Editing a helical minibinder against PurS

The target was PurS, a subunit of phosphoribosylformylglycinamidine synthase from Synechococcus sp. TMED19, with this sequence: MARFHARVQVQLRPSVLDPAGEATRAAAAGLGVEGLQTLRIGKAVELSLDADSEDLAREQVQLLCARLLANPVTENWTMSLEEQKA

The starting design was a minibinder of 71 residues: SAYLEEMREIYKEIEAHEKLGKQYGEQFQSRLEKLEEADEEGDEAMELVLYFMMLEEKEDFELAVAEDENQ

Computed backbone of the complex, before any changes:
């Protein structure tokens, strides 16, 4: 049994409108940030879990990403996994 | 459940939008199907999580509508 740390990024697919990102990009001009070409907002999820192996930990995090954290219609996700030393 | 009934009404509103209803309706429907499953199973924790995720999707839709009306 080991403890793992996962970092998950969930973002809208490139073809999907990101209204919060567009609103943020427009607001940035008012702060003097010029030349901002694109801005997209996603979700960062950090978690830890105990698992018997890295392969099992990866499977569990992938299940969480695919079935709960990301909406499969509009979102992609990526993850990284790192064993934590006790 | 009250969560499910509320989200079904919101789905009808989103789906009815002439321009934005397809994308946002499909997104919302994906979560609504899972909410229906959670309700049938009595999984209250899953219902609550899905409810808040769907509120976030509703707010994205409302922002998109406001942006479209200002064009």
């Amino acid at each position: 049994m080991a403890r793992f740390h996962a970092r998950v990024q969930v973002q809208l697919r490139p073809s999907v409108l990101d209204p919060a990102g567009e609103a943020t990009r427009a607001a940035a001009a008012g702060l003097g940030v010029e030349g901002l070409q694109t801005l997209r907002i996603g979700k960062a999820v950090e978690l830890s879990l105990d698992a018997d192996s890295e392969d099992l930990a990866r499977e569990q995090v992938q299940l969480l990403c695919a079935r709960l954290l990301a909406n499969p219609v509009t979102e992609n996700w990526t993850m990284s996994l790192e064993e934590q030393k006790a | 459940s009250a969560y499910l009934e509320e989200m079904r009404e919101i789905y009808k509103e989103i789906e009815a939008h002439e321009k934005l209803g397809k994308q946002y309706g499909e997104q919302f429907q994906s979560r609504l199907e899972k909410l229906e499953e959670a309700d049938e199973e009595g999984d209250e924790a899953m219902e609550l999580v899905l409810y808040f995720m769907m509120l976030e999707e509703k707010e994205d839709f409302e922002l998109a509508v406001a942006e479209d009306e200002n064009q």

The site on PurS combined helix and loop surfaces. P19, A20 and A23 formed a patch of small nonpolar side chains, with L17 in the loop just before it, while L68 and L69 offered a bulkier hydrophobic surface. Next came a loop running from A70 to T74, where the polar N71 and T74 flanked P72 and V73. Nearby strands supplied the charged K43 and E75.

The starting binder met this site with its second and third helices. From helix 2, Q27, S30 and R31 reached the target stretch between L68 and T74. From helix 3, V49 and M53 lay against target L68, E57 hydrogen-bonded to target N71, and L63 and A64 covered the area around target P19.

Every structure and outcome here is a computer prediction of binding, and none was measured. Each mutant was made from, and compared with, the best design so far, called the reference, which at first was the starting design.

Mutant 1. R31D replaced an arginine on binder helix 2 with aspartate, and predicted affinity fell sharply. The arginine had hydrogen-bonded to the backbone of target L68 and rested against target N71. With aspartate, the binder could not be placed reliably on the target. Aspartate is much shorter, carries the opposite charge and cannot donate a hydrogen bond to a backbone carbonyl, so it probably had no way to take over the arginine's role. The starting design remained the reference.

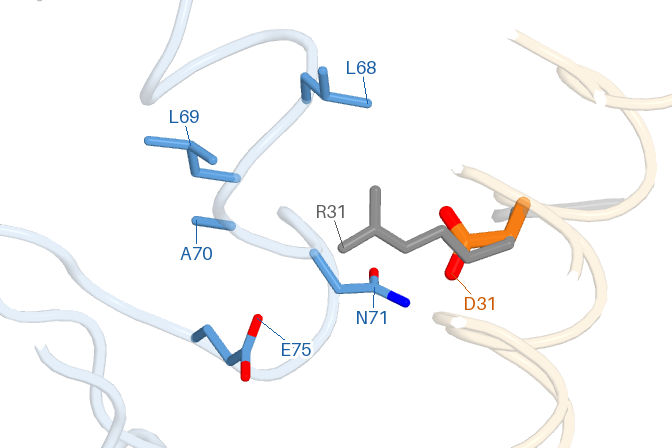
R31D overlaid on the earlier pose near target L68, L69, A70, N71 and E75, with the old side chain in gray, the new one in orange and target residues in blue. Throughout, dashed lines are the polar contacts of just the one model drawn; the text follows the consensus of the predictions, so the two can differ.

Mutant 2. M53L, on helix 3, left predicted affinity essentially unchanged. Methionine had sat against target L68, whereas leucine only grazed L68 and K43. Elsewhere, binder D60 gained a contact with target P19. Leucine is hydrophobic too but has less reach, and a looser fit here may have been balanced by the new contact. The edit was not kept.

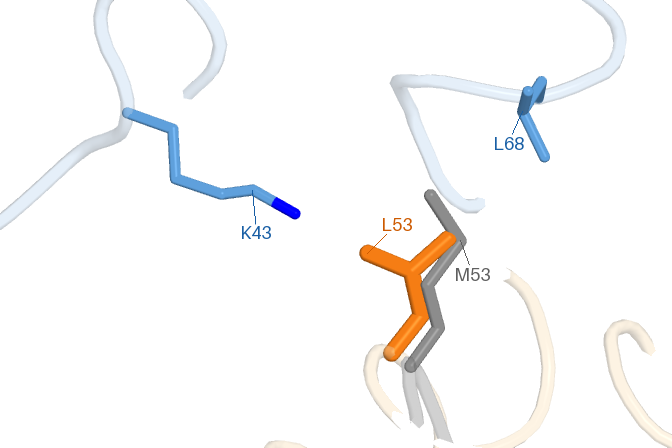
M53L beside target K43 and L68.

Mutant 3. E26M/E56Y exchanged a glutamate on each of helices 2 and 3 for a less polar residue, and was expected to reduce affinity. Binder E26 had only brushed target V73, and E56 had been at the edge of contact with target K43. The mutant gave no dependable bound arrangement to inspect. Removing a negative charge near the lysine could have mattered, but this pair alone could not show which edit was responsible. Both were dropped.

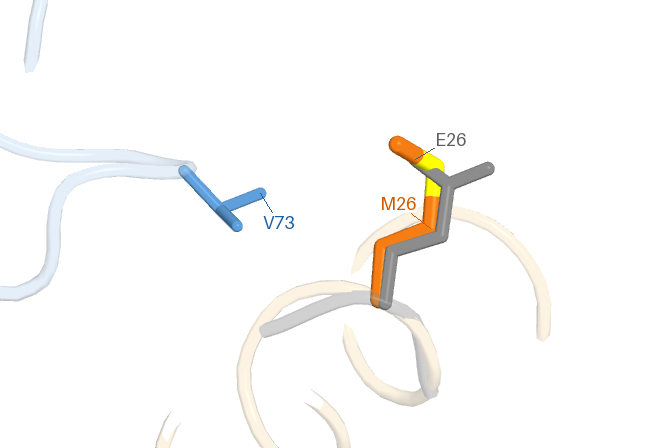
The E26M edit beside target V73.

Mutant 4. With Q27M/E47M, which put methionines on helices 2 and 3, predicted affinity fell. Binder Q27 had made a backbone hydrogen bond with target N71, and had both hydrogen-bonded to and leaned on target T74. E47 had no consistent contact with PurS, and the mutant's placement was uncertain. Methionine lacks glutamine's polar amide, so losing the bond to T74 was a plausible cost, although the edit at 47 could also have contributed. Neither was carried forward.

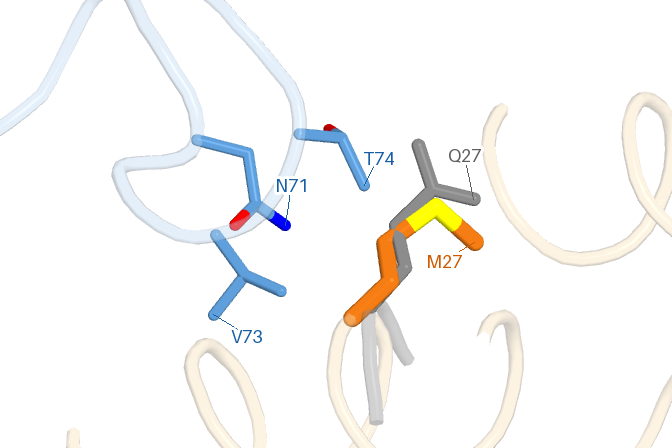
The Q27M edit with target N71, V73 and T74.

Mutant 5. M53F brought an aromatic ring to helix 3 and was expected to enhance affinity. Phenylalanine lay against target L68 just as methionine had, so the partner stayed the same. The likely difference was the quality of the fit: a broad, rigid ring can cover more of a leucine than a flexible methionine can, and it reaches farther than the leucine tried earlier at this position. The M53F design became the reference.

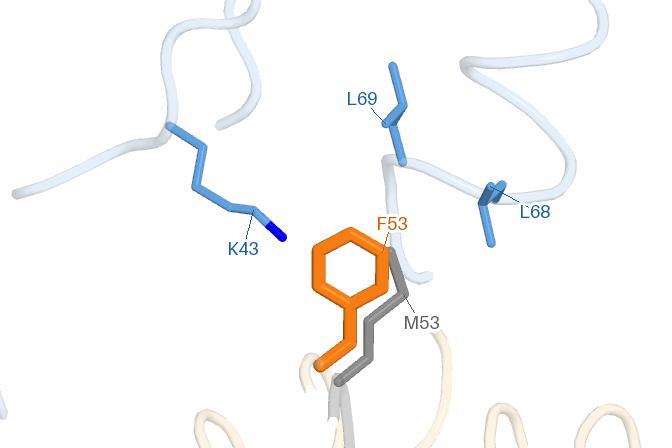
M53F with target K43, L68 and L69.

Mutant 6. R31A cut the helix 2 arginine back to a methyl group, and predicted affinity fell steeply. In the reference, R31 sat close to target K43, a like charge, while keeping its hydrogen bond to the L68 backbone and its contact with N71. The alanine mutant had no convincing docked position. Any relief from separating the positive charges was apparently small beside the loss of the arginine's interactions. Since alanine is neutral, the earlier aspartate result was unlikely to reflect negative charge alone. R31 stayed.

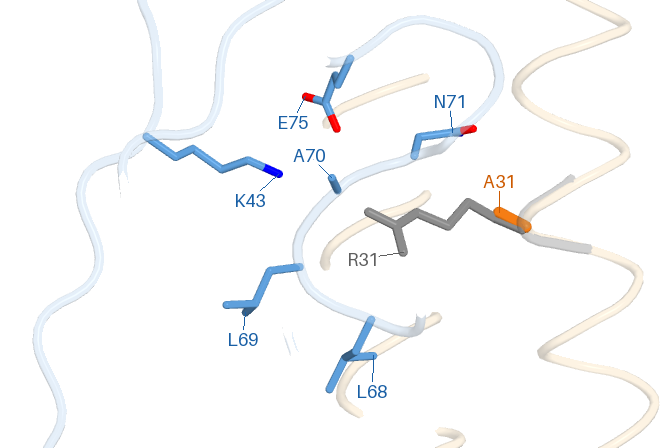
R31A overlaid on the earlier pose, with target K43, L68, L69, A70, N71 and E75.

Mutant 7. Y51R swapped a helix 3 tyrosine for arginine, and predicted affinity rose. Neither residue made a lasting contact with the target, so the contacts did not explain the gain. Arginine generally suits exposed helices and might have paired with this binder's many glutamates, but that remained a guess. The new reference carried Y51R/M53F.

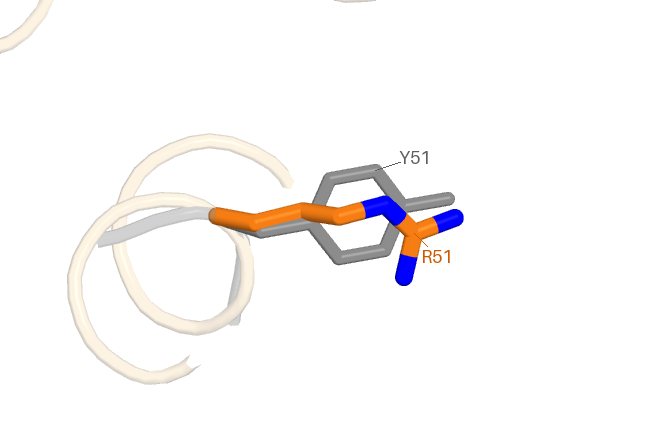
Y51R on the binder, with no target residue near enough to draw.

Mutant 8. R31S, a small polar replacement on helix 2, was expected to reduce affinity greatly. Serine formed a hydrogen bond with target N71, and binder M46 picked up a contact with target L68, but the arginine's bond to the L68 backbone was gone. This suggested that simply having a hydrogen bond at position 31 was not enough, and that the reach of the side chain and its particular partner mattered. The reference was unchanged.

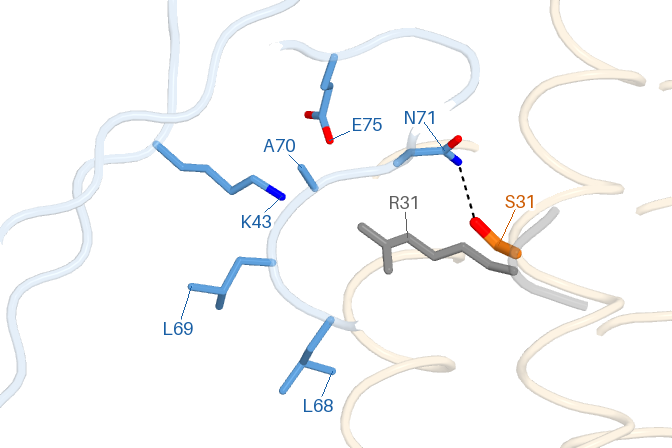
R31S among target K43, L68, L69, A70, N71 and E75.

Mutant 9. R31M/E57Q neutralized a charge on each contacting helix, and predicted affinity fell. M31 lay against target N71 and V73 without bonding to the L68 backbone, while Q57 gave up the glutamate's hydrogen bond to N71 and only skimmed target T74. The whole binder shifted. Its Q23, S30 and K34 found contacts with target L17, V73 and P72, respectively, but Q27 lost its hydrogen bonds to N71 and T74, and F53 came away from L68. The new contacts seemed a poor trade for the old ones, though the effects of the two edits could not be separated. Both were discarded.

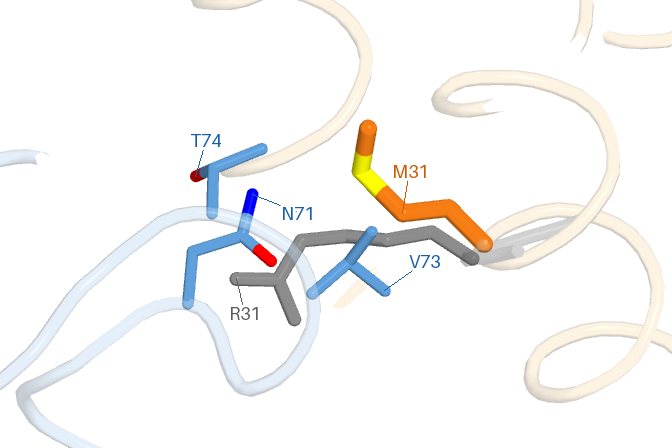
The R31M edit with target N71, V73 and T74, the old binder overlaid on the new pose.

Mutant 10. After L63I, toward the end of helix 3, predicted affinity held about level. Isoleucine covered target P19 and A20 as leucine had, suggesting that this patch accepted either branching pattern in a hydrophobic residue of this size. Binder R31 also gained a hydrogen bond to the backbone of target L69, with no evident benefit overall. The reference kept L63.

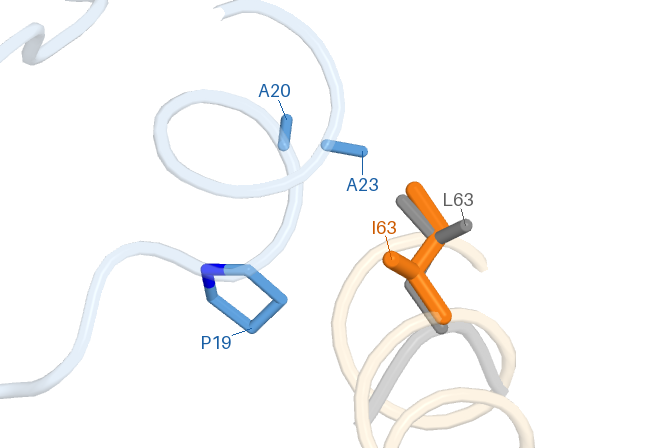
L63I against target P19, A20 and A23.

Mutant 11. E47M, now made alone on helix 3, was expected to reduce affinity. Neither glutamate nor methionine touched the target consistently, leaving the result without a contact explanation. It did bear on mutant 4: because E47M was unfavorable by itself, albeit in a later reference, that earlier loss could not safely be assigned to Q27M. E47 was retained.

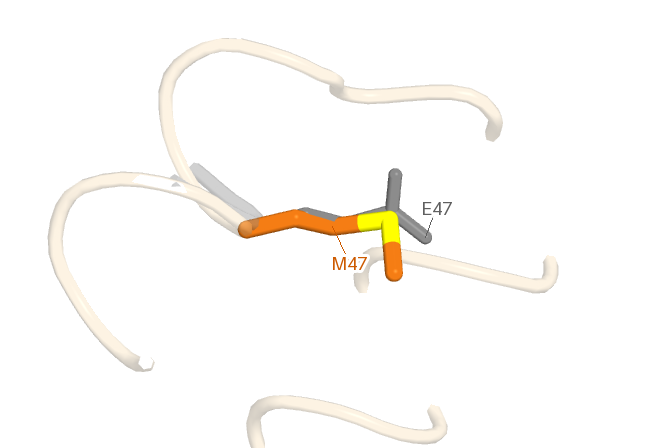
E47M on the binder, with no target residue within drawing distance.

Mutant 12. R31K/F53S changed both contacting helices, and predicted affinity fell a long way. In the reference, both binder residues converged on target L68, R31 at its backbone and F53 through nonpolar contact. No trustworthy complex emerged for the mutant. Lysine preserves the positive charge but lacks arginine's flat hydrogen-bonding group, and serine offers almost none of phenylalanine's hydrophobic surface. Either change, or both, could have caused the loss, and neither was kept.

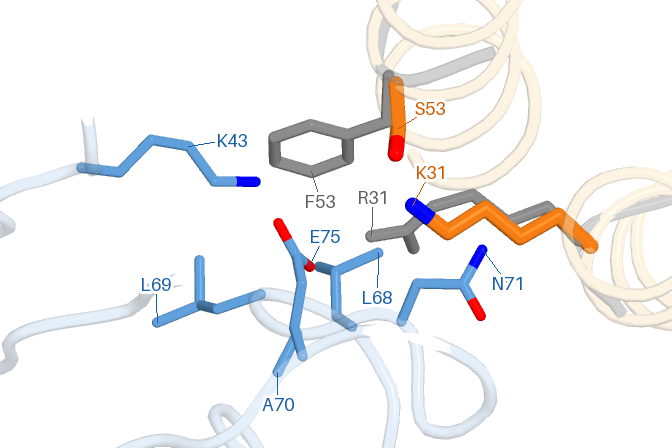
R31K/F53S overlaid on the earlier pose, with target K43, L68, L69, A70, N71 and E75.

Mutant 13. V49A/E67I, near opposite ends of helix 3, was expected to enhance affinity. The smaller A49 still touched target L68, and I67 settled against target P19, where glutamate had made no regular contact. Between them, binder L50 now met target L68, F53 extended to L69, and E56 formed a salt bridge with K43. Trimming position 49 may have let the helix seat more closely, while isoleucine may have added useful nonpolar cover over the proline. Neither edit was tested alone, so the credit belonged to the pair. The reference became V49A/Y51R/M53F/E67I.

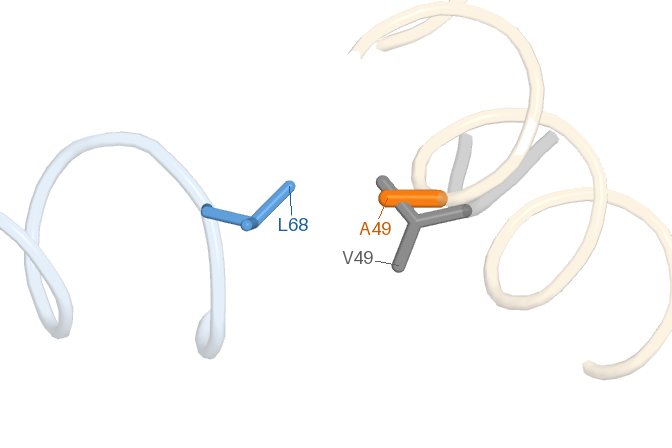
The V49A edit beside target L68.

Mutant 14. S30N, on helix 2, made no appreciable difference to predicted affinity. Serine had been in glancing contact with target N71, P72 and V73, and the larger asparagine rested more fully on P72 and V73. A polar amide probably gains little from lying against nonpolar side chains, which would explain why closer contact brought no advantage. S30 stayed in the reference.

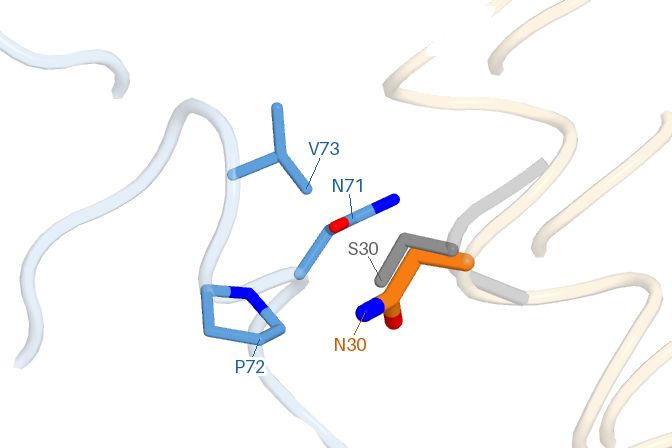
S30N next to target N71, P72 and V73.

Mutant 15. With F53V/E56Y, a turn apart on helix 3, predicted affinity fell heavily. Binder F53 had spanned target L68 and L69, and E56 had paired with target K43. The mutant could not be positioned with any certainty. Valine was probably too short to replace the ring, and tyrosine could not supply the negative charge, but the share of each in the loss was unresolved. The reference stood.

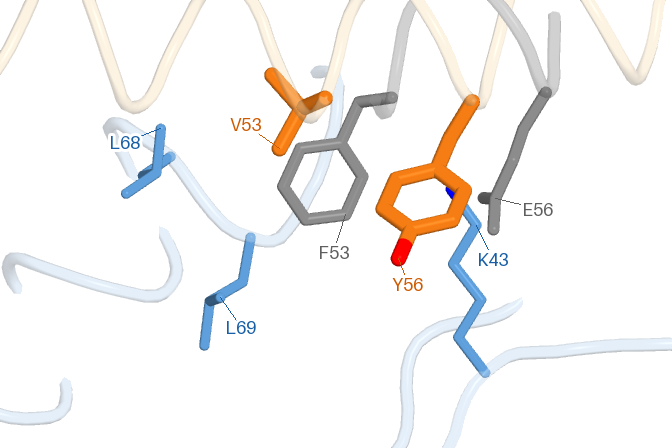
F53V/E56Y with target K43, L68 and L69.

Mutant 16. Y24T replaced a helix 2 tyrosine with threonine and was expected to reduce affinity severely. The tyrosine had made only faint contact with target L17 and P19, and threonine made none that persisted. Binder K34 gained a contact with target R67, while the salt bridge from binder E56 to target K43 disappeared. So large a loss from so light a contact pointed to an indirect effect. The ring may have supported the arrangement of the binder's helices, and threonine is also a relatively poor helix former. Y24 was retained.

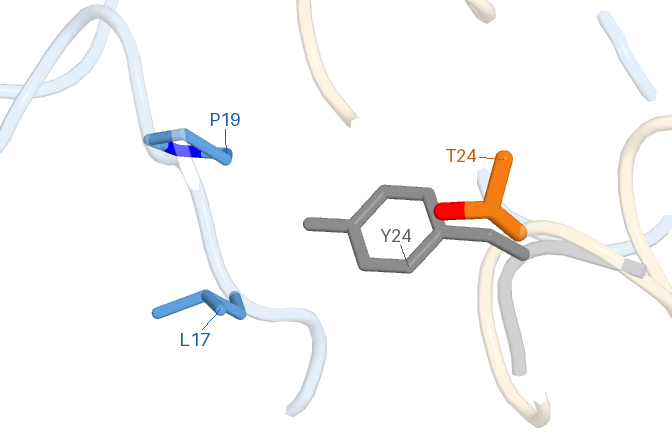
Y24T near target L17 and P19.

Mutant 17. D60L put a hydrophobic residue in place of an acid on helix 3, and predicted affinity stayed much the same. Aspartate had rested against target P19, whereas leucine made only marginal contact with P19 and A20. Although leucine matched the nonpolar character of this patch, it apparently did not sit closely enough to profit from it. The edit was not adopted.

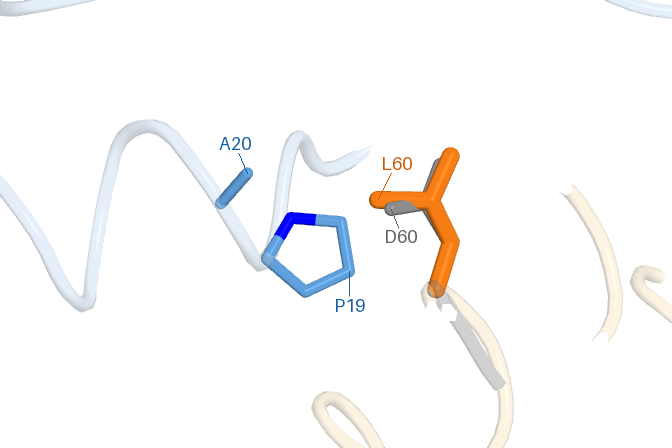
D60L near target P19 and A20.

Mutant 18. E56Y, this time alone on helix 3, made predicted affinity fall sharply. Glutamate had formed the salt bridge to target K43, and with tyrosine no reliable binding arrangement was found. Loss of the charge pair, difficulty fitting the bulky ring, or both could explain it. This edit was therefore sufficient for a loss like that of mutant 15, leaving the effect of F53V unknown, and it may also have contributed in mutant 3. The reference kept E56.

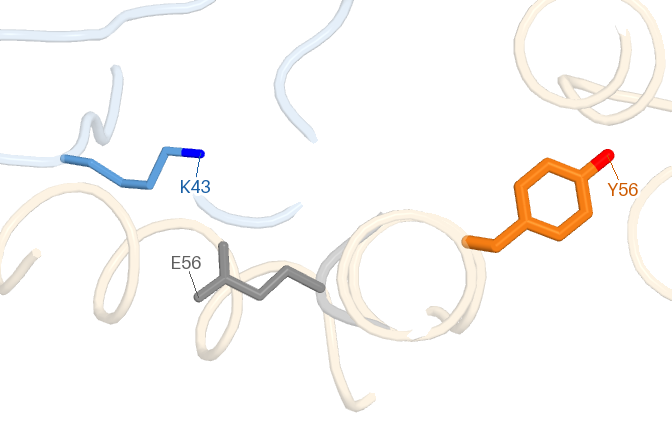
E56Y overlaid on the earlier pose, beside target K43.

The best design overall was mutant 13, which carried V49A/Y51R/M53F/E67I relative to the start. Its predicted affinity was far higher than that of the starting design, and its interface was modelled with confidence.

Its sequence was: SAYLEEMREIYKEIEAHEKLGKQYGEQFQSRLEKLEEADEEGDEAMELALRFFMLEEKEDFELAVAIDENQ

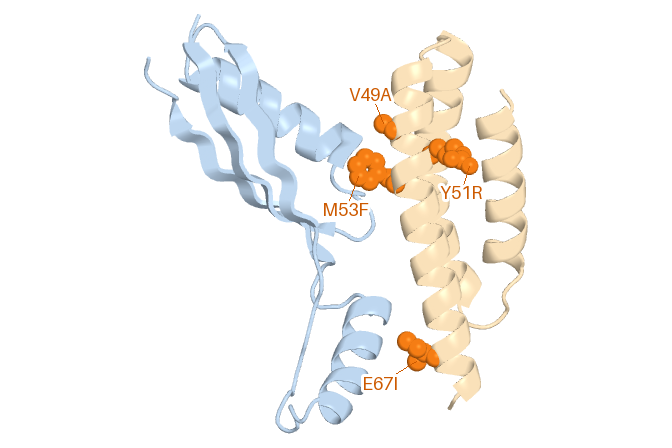
The final complex, with the target in pale blue, the binder in pale orange and the side chains that differ from the start as orange spheres.

Taken together, the predictions favored a binder that covered both nonpolar patches of PurS with one helix. At target L68 and L69, that meant an aromatic ring at binder position 53, where phenylalanine did better than methionine or leucine, supported by A49 and L50. Around target P19, A20 and A23, it meant the aliphatic L63, A64 and I67, with D60 alongside. The small residue at 49 and the hydrophobic one at 67 were favored as a pair. Isoleucine at 63, leucine at 60 and, on helix 2, asparagine at 30 were tolerated without benefit.

The polar preferences were stricter. The predictions favored arginine at binder position 31, reaching the backbone of target L68 despite the nearby K43, and glutamate at 56, opposite that lysine. Binder Q27 and E57 supplied hydrogen bonds to the target loop, both to N71 and Q27 also to T74, although neither position was edited alone. The changes to avoid were short side chains at 31, tyrosine at 56 and threonine in place of Y24. Away from the interface, the predictions also preferred arginine to tyrosine at 51 and glutamate to methionine at 47, so even positions with no steady hold on the target could not be treated as free to change.